Student: The target is a Cupin 2 conserved barrel domain-containing protein from Fusarium.

Target sequence: MADQQLPAPKRFITGHDYDGKAIFDTQLSDEMPTKILTNYNFRLGYVTRGIPVDLTGNSDIKAYQSYITEPPGLVLHGGSILRFVDFPPGEGDMHRTLSIDYGVVLEGEMKLVLDSGESRVLRRGDVAVQRGTMHQWVNLDQEKWARMMFVLQESKPITVSSSGEELKEELGGLGDEVRPST

Starting binder: GPIAEFRRLLEEAAELLRAGGLTAAEAQEIVKELRRAFIKVMVEARRHKERAAEKRARARDSGEDEEYLRQVEALVKELRRIFERLQDVIDGR

A model of the two together, with the target as the first chain:
């Protein structure tokens, strides 16, 4: 078959009861909101604002809830995003975010292609640490979907030493479907 | 071929959306069907991209491959529009 989508993963959130005992949160669904894009399914797993993160009074949960109805761009300024991405067979978009990204392959295999022409194939469990690099994710399998999980944290602007040029967010084809980061 | 089948499925999805009354489950199945067809188109489009590049490298006419790719680009724009509308149904908007 040319397409067999992966079952949606669940994401469990914890919190505290009135007495400070650890419990599971019941305010939010264990299913992550999914945005259907041309070359991906994006799932918004969580967000945080600030470092250190403020967990008192569910302020972080309230922030995440606001993005369920108004999805963020790829990076949250001043914060972090946990995102799951399902990749059908084929090529994603060449793009850059101003972030440090921790990306792990959970299912299938993914090729990471950089704008230098260099590439690596990542297998399940392999991790990419991306430092604001222009890149494209490619699922080389002709039939099976792949899955990656990312944590993206905003970075300061990146200045190219030789030119003084400041590297910017460039969404490429994603810009037709995803708003600029704010 | 794959591009004609994809166009037909896009037209059918548009008609179902205009008629109204799609459930979230039905919209999800339409997304899956469109994706299967789209993947086949993109595999074929990749071959056209490779042939066009080879022809240009040899100073040959690549017009047929470029026409195919232009048709795919137009269909991708339509797919995005249809996916947005199906997403709204899935989300209950």

Tutor: Every structure and outcome here is a computer prediction of the interface, not a laboratory measurement.

Student: Does the mutant with F38→I, I39→T and R80→E outperform the starting binder?

Tutor: No, it is predicted to underperform badly, with no reliable bound pose. Originally, F38 and I39 on the binder's second helix rest against target T38 and P88/P89, respectively. R80, on the third helix, hydrogen-bonds to target T38 and forms salt bridges with D176 and E177. Glutamate would plausibly repel those acids, though the other mutations may also contribute.

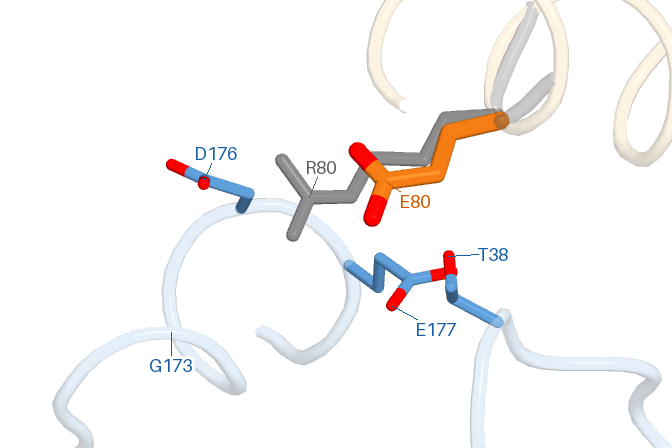
R80→E overlaid on the starting pose near target T38, D176 and E177, with the old side chain gray, the new one orange and target residues blue. Dashes in these pictures mark polar contacts in a single prediction; the text follows the consensus of the predictions, so the two can differ.

Student: Should V31→L be avoided?

Tutor: Yes, predicted binding drops sharply. Both side chains touch target I36 from the second helix, but the mutant loses hydrogen bonds from binder R35 and Q87 to the target backbone, while R46 gains others at target N139 and L140. Perhaps the longer leucine nudges the binder out of position.

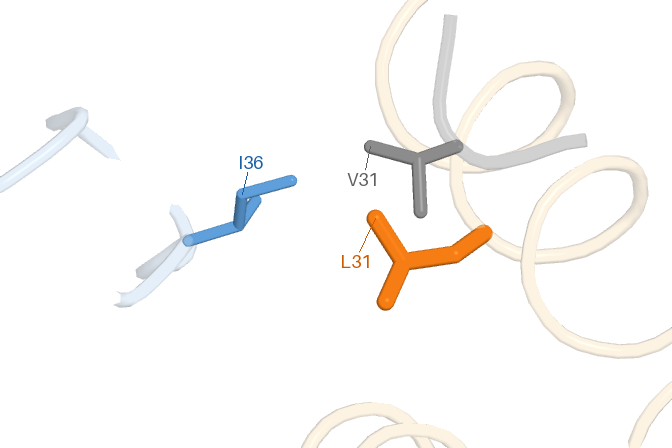
V31→L beside target I36.

Student: Where does R35→Y with R36→S and K40→Y land relative to the incumbent, our best design so far?

Tutor: Far below it in predicted binding, without a dependable pose. On the second helix, R35 normally hydrogen-bonds to target N41 and the backbone of L37 and Y40, and lies against W145. R36 touches target D3, while K40 has no lasting contact. Tyrosine cannot reproduce arginine's spread of hydrogen-bond donors, making position 35 a suspect.

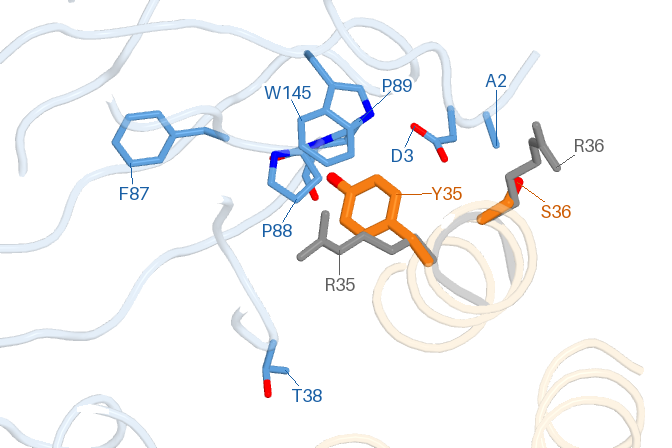
R35→Y and R36→S overlaid on the incumbent's pose near target D3, T38, P88 and W145.

Student: Is binding lost with R85→E?

Tutor: No, it is predicted to be preserved. Neither residue at this third-helix position holds on to the target, which probably explains why reversing the charge is tolerated. Binder K32 loses touch with target Q5, at no evident cost. The starting design stays.

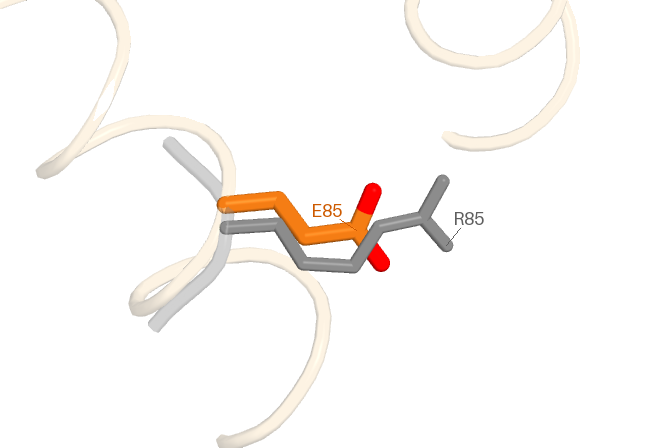
R85→E, with no target residue close enough to draw.

Student: Does R36→A outperform the incumbent?

Tutor: No, they are expected to perform alike, so it is not kept. Alanine still touches target D3, suggesting that this contact does not need a long, positive side chain.

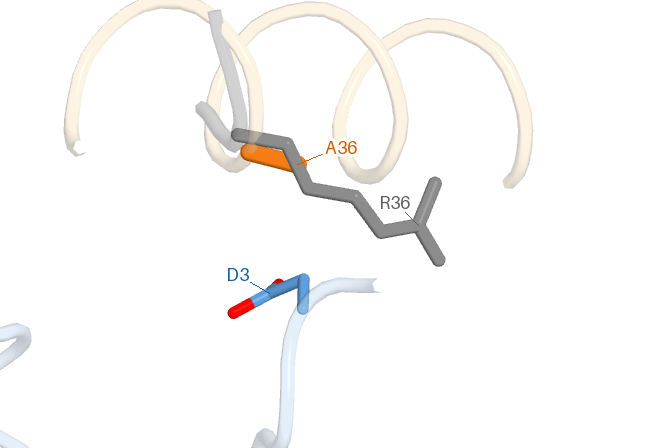
R36→A beside target D3.

Student: Should the combination of V76→L, L79→A and Q87→G be avoided?

Tutor: Yes, modelled binding falls steeply. All are on the third helix, where V76 and L79 only graze target T38. Q87 hydrogen-bonds to the backbone of target T34 and I36, and glycine gives that up entirely. Binder R80 also loses its bond to T38. Glutamine's amide suits an exposed strand backbone, and glycine tends to loosen helices, so Q87→G is a likely but unproven cause.

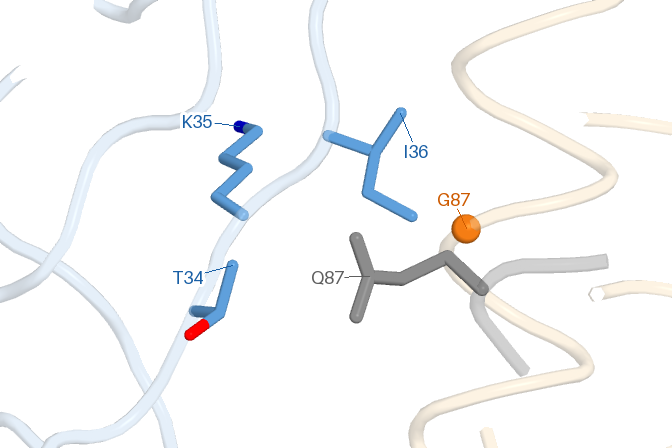
Q87→G beside target T34, K35 and I36.

Student: Where does the mutant with F38→L, F83→I and I90→A land?

Tutor: Far below the incumbent, the prediction says, with no trustworthy placement. Binder F83, on the third helix, covers target I36, L37 and T38. F38 also meets T38, while I90 just brushes I36. The replacements are all hydrophobic but smaller, so they may leave this surface poorly filled.

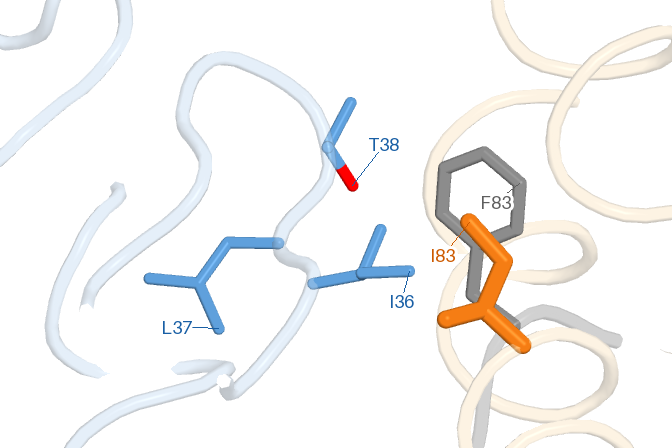
F83→I beside target I36, L37 and T38.

Student: Is binding lost with V76→P, L79→E and F83→K?

Tutor: Yes, it is predicted to decline severely, and no convincing complex forms. Charges replace binder L79 and F83, which face the largely nonpolar target stretch from I36 to T38, and proline may disrupt the third helix. Either could account for the result.

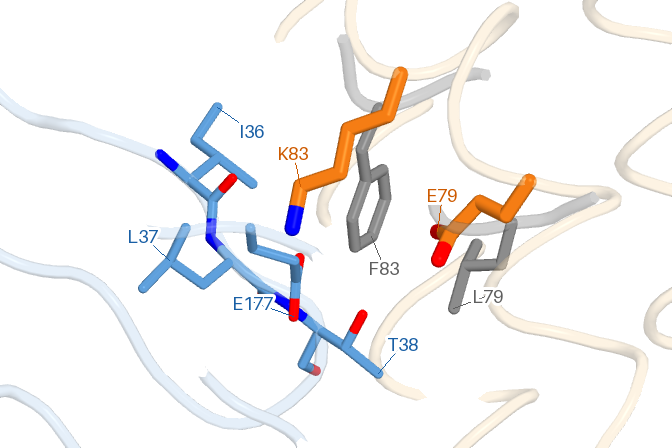
F83→K and L79→E overlaid on the incumbent's pose near target I36, L37, T38 and E177.

Student: Does R46→V with Q87→E and I90→L outperform the incumbent?

Tutor: No, it is computed to underperform by a wide margin, and its pose is uncertain. Binder R46 and I90 have only glancing contact with target E91 and I36, respectively. Glutamate keeps the shape of Q87 but cannot donate a hydrogen bond to a backbone carbonyl. That may matter, although this mutant does not isolate it.

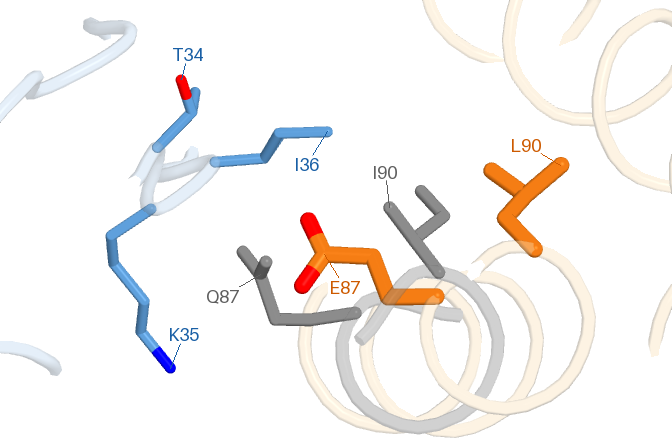
Q87→E and I90→L near target T34, K35 and I36.

Student: Should K32→R with K40→R and Q87→G be avoided?

Tutor: Yes, expected binding drops greatly, leaving no settled pose. Binder K32 touches target Q5, K40 has no regular partner, and both replacements keep the positive charge. Suspicion therefore falls again on removing Q87's backbone bonds, though always alongside other mutations.

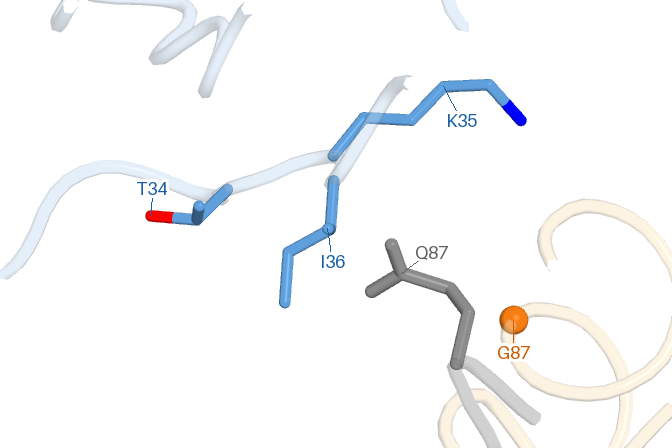
Q87→G near target T34, K35 and I36.

Student: Where does F38→W land?

Tutor: Above the incumbent in predicted binding, so it takes over. Tryptophan rests on target T38 as phenylalanine did. Further along the second helix, I39 now reaches target W145, V43 meets Q142, and K49 forms a salt bridge with E91. The larger ring may seat this helix more favorably against the target's loops.

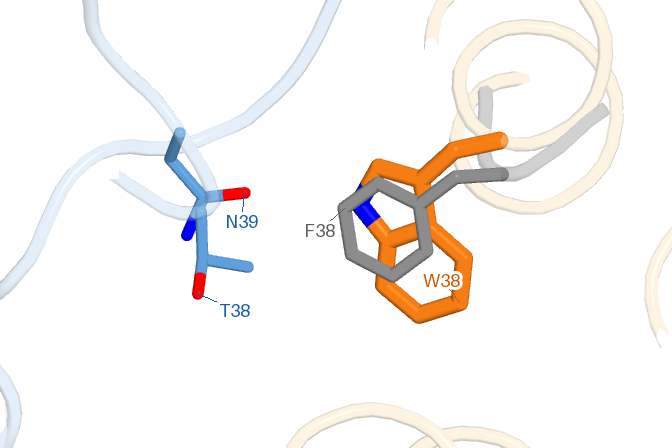
F38→W beside target T38 and N39.

Student: With W38 in place, is binding lost on adding V31→I, V76→T and R80→Y?

Tutor: Yes, the predicted decline is large, with no credible pose. Tyrosine cannot replace binder R80's salt bridges to target D176 and E177. Isoleucine also adds bulk against target I36, where leucine fared poorly, while V76 was only marginally involved. The blame cannot be divided.

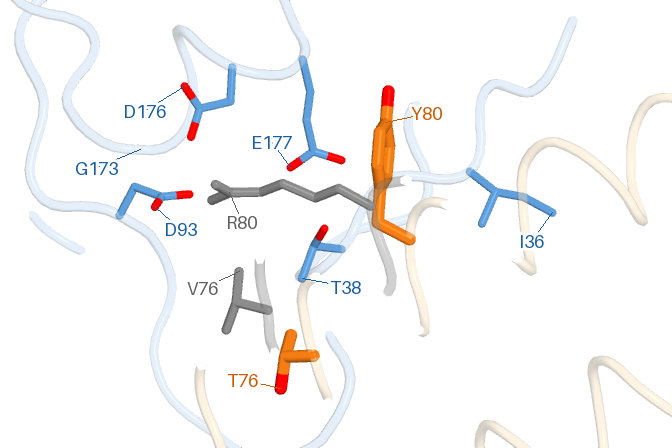
R80→Y and V76→T near target T38, D176 and E177.

Student: Does R35→Y with I39→F and E54→R outperform the incumbent?

Tutor: No, it is predicted to do far worse and cannot be placed reliably. In the incumbent, R35 bonds to target N41 and the backbone of L37 and T38. Both R35 and I39 nestle against target P88 and W145, where aromatic replacements may be too bulky. Binder E54 has no persistent contact to lose.

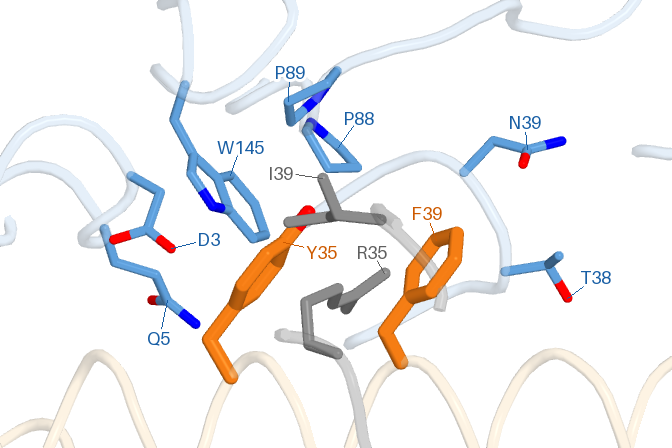
R35→Y and I39→F near target T38, P88, P89 and W145.

Student: Should R35→T be avoided?

Tutor: Yes, predicted binding collapses, along with any well-defined pose. This mutation stands alone, so position 35 itself matters. Threonine is presumably too short to reach target N41 and the nearby backbone, or to cover P88 and W145. A need for arginine's reach and donors would also fit both tyrosine mutants.

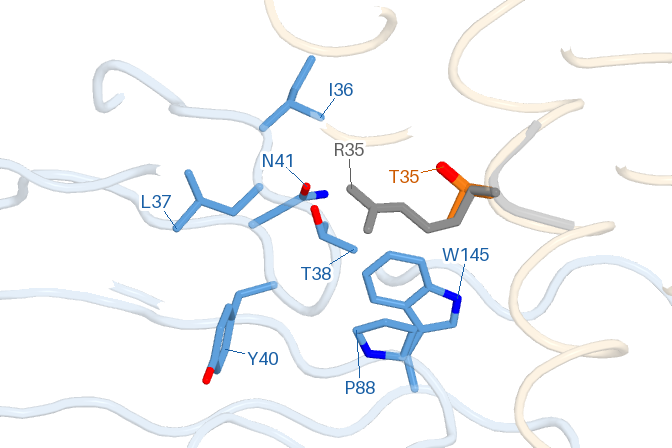
R35→T overlaid on the incumbent's pose near target L37, T38, N41, P88 and W145.

Student: Where does F83→W land?

Tutor: Below the incumbent in modelled binding. Tryptophan still covers target I36, L37 and T38, and adds a hydrogen bond to the I36 backbone. However, binder V31 loses contact with I36, W38 with T38, and Q87 with the T34 backbone. Despite some new contacts for R80, the bigger ring seems to displace useful neighbors.

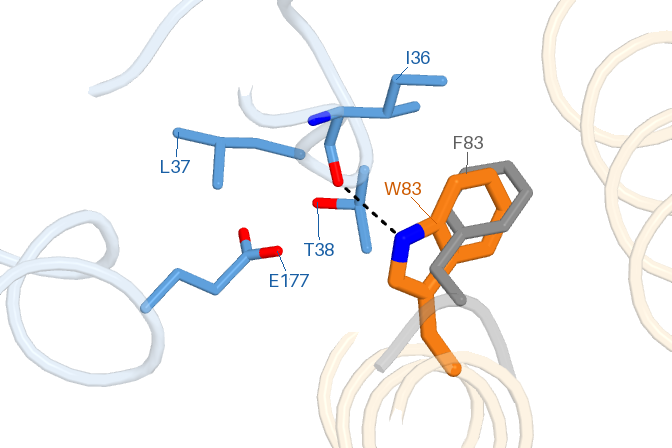
F83→W beside target I36, L37 and T38.

Student: Is binding lost with K32→Q, M42→K and K49→R?

Tutor: No, it is expected to hold about level, and the incumbent stays. On the second helix, M42 only skims target P89, whereas lysine hydrogen-bonds to its backbone. R49 keeps the salt bridge with target E91, and position 32 remains peripheral. Losses elsewhere, including binder R35's bond to the T38 backbone and R36's salt bridge with D3, may offset the gain.

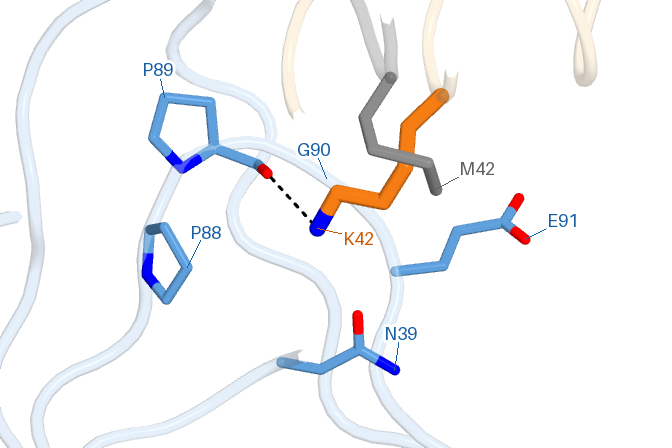
M42→K near target N39, P89, G90 and E91.

Student: Does A74→E outperform the incumbent?

Tutor: No, their predicted binding is similar, so it is not adopted. Neither side chain at this third-helix position engages the target. Binder V76 and R80 settle against target T38 as W38 loses that contact, with little apparent net effect.

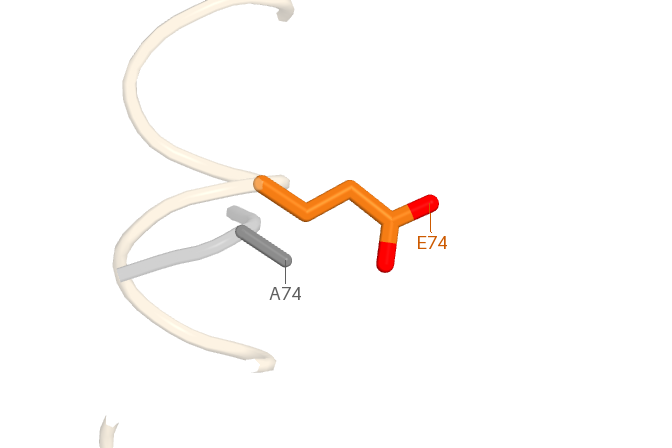
A74→E, with no target residue close enough to draw.

Student: Should M42→K with V43→A and K49→R be avoided?

Tutor: No, it boosts predicted binding and becomes the incumbent. Binder K42 now hydrogen-bonds to target N39 and the E91 backbone and lies against G90, using an amino group that methionine lacks. R49 keeps the E91 salt bridge, and W38 trades its packing on target T38 for a backbone hydrogen bond. A43 gives up valine's contact with target Q142.

M42→K and K49→R were neutral alongside K32→Q, so the smaller residue at 43 may let the helix settle, or keeping K32 may help. The credit belongs to the combination.

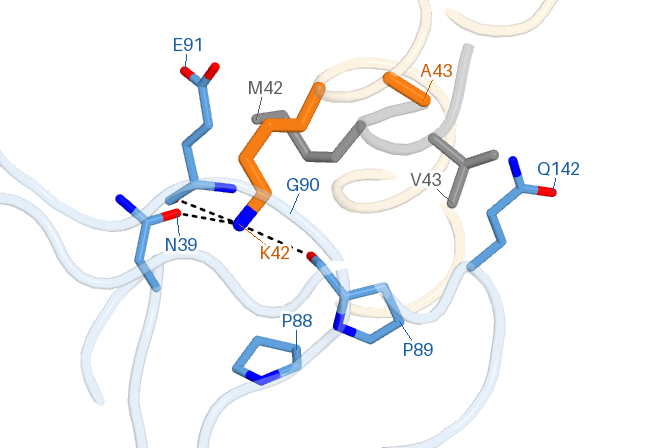
M42→K and V43→A near target N39, G90, E91 and Q142.

Student: Which design is best overall?

Tutor: This latest one, carrying F38→W, M42→K, V43→A and K49→R. It is predicted to bind far better than the starting design, with a confidently modelled interface.

Final binder: GPIAEFRRLLEEAAELLRAGGLTAAEAQEIVKELRRAWIKVKAEARRHRERAAEKRARARDSGEDEEYLRQVEALVKELRRIFERLQDVIDGR

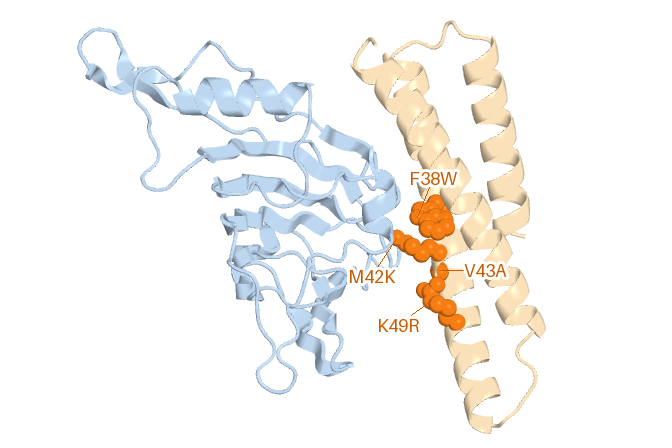
The final complex, with the target pale blue, the binder pale orange and side chains that differ from the start as orange spheres.

Student: What does this target want from a binder?

Tutor: The predictions favor closely fitted hydrophobic side chains and hydrogen bonds around the target stretch from T34 to N41. On the binder, that means a small valine at 31 against I36, phenylalanine at 83 across I36 to T38, and tryptophan at 38 beside T38 and N39. Arginine at 35 has the clearest support among the polar positions, and glutamine at 87 probably helps by bonding to the strand backbone.

Around that center, they favor binder I39 against target P88 and P89, K42 together with A43 near the loop carrying G90 and E91, and positive charges facing the target's acids: R49 toward E91, and R80 toward D176 and E177. Evidence for these comes from combined mutations.

Binder positions 36, 74 and 85 tolerate the replacements tried. The predictions argue against enlarging V31 or F83 and against shortening R35, and, less directly, against replacing R80 or Q87, shrinking the aromatic residues or putting charges on the hydrophobic face.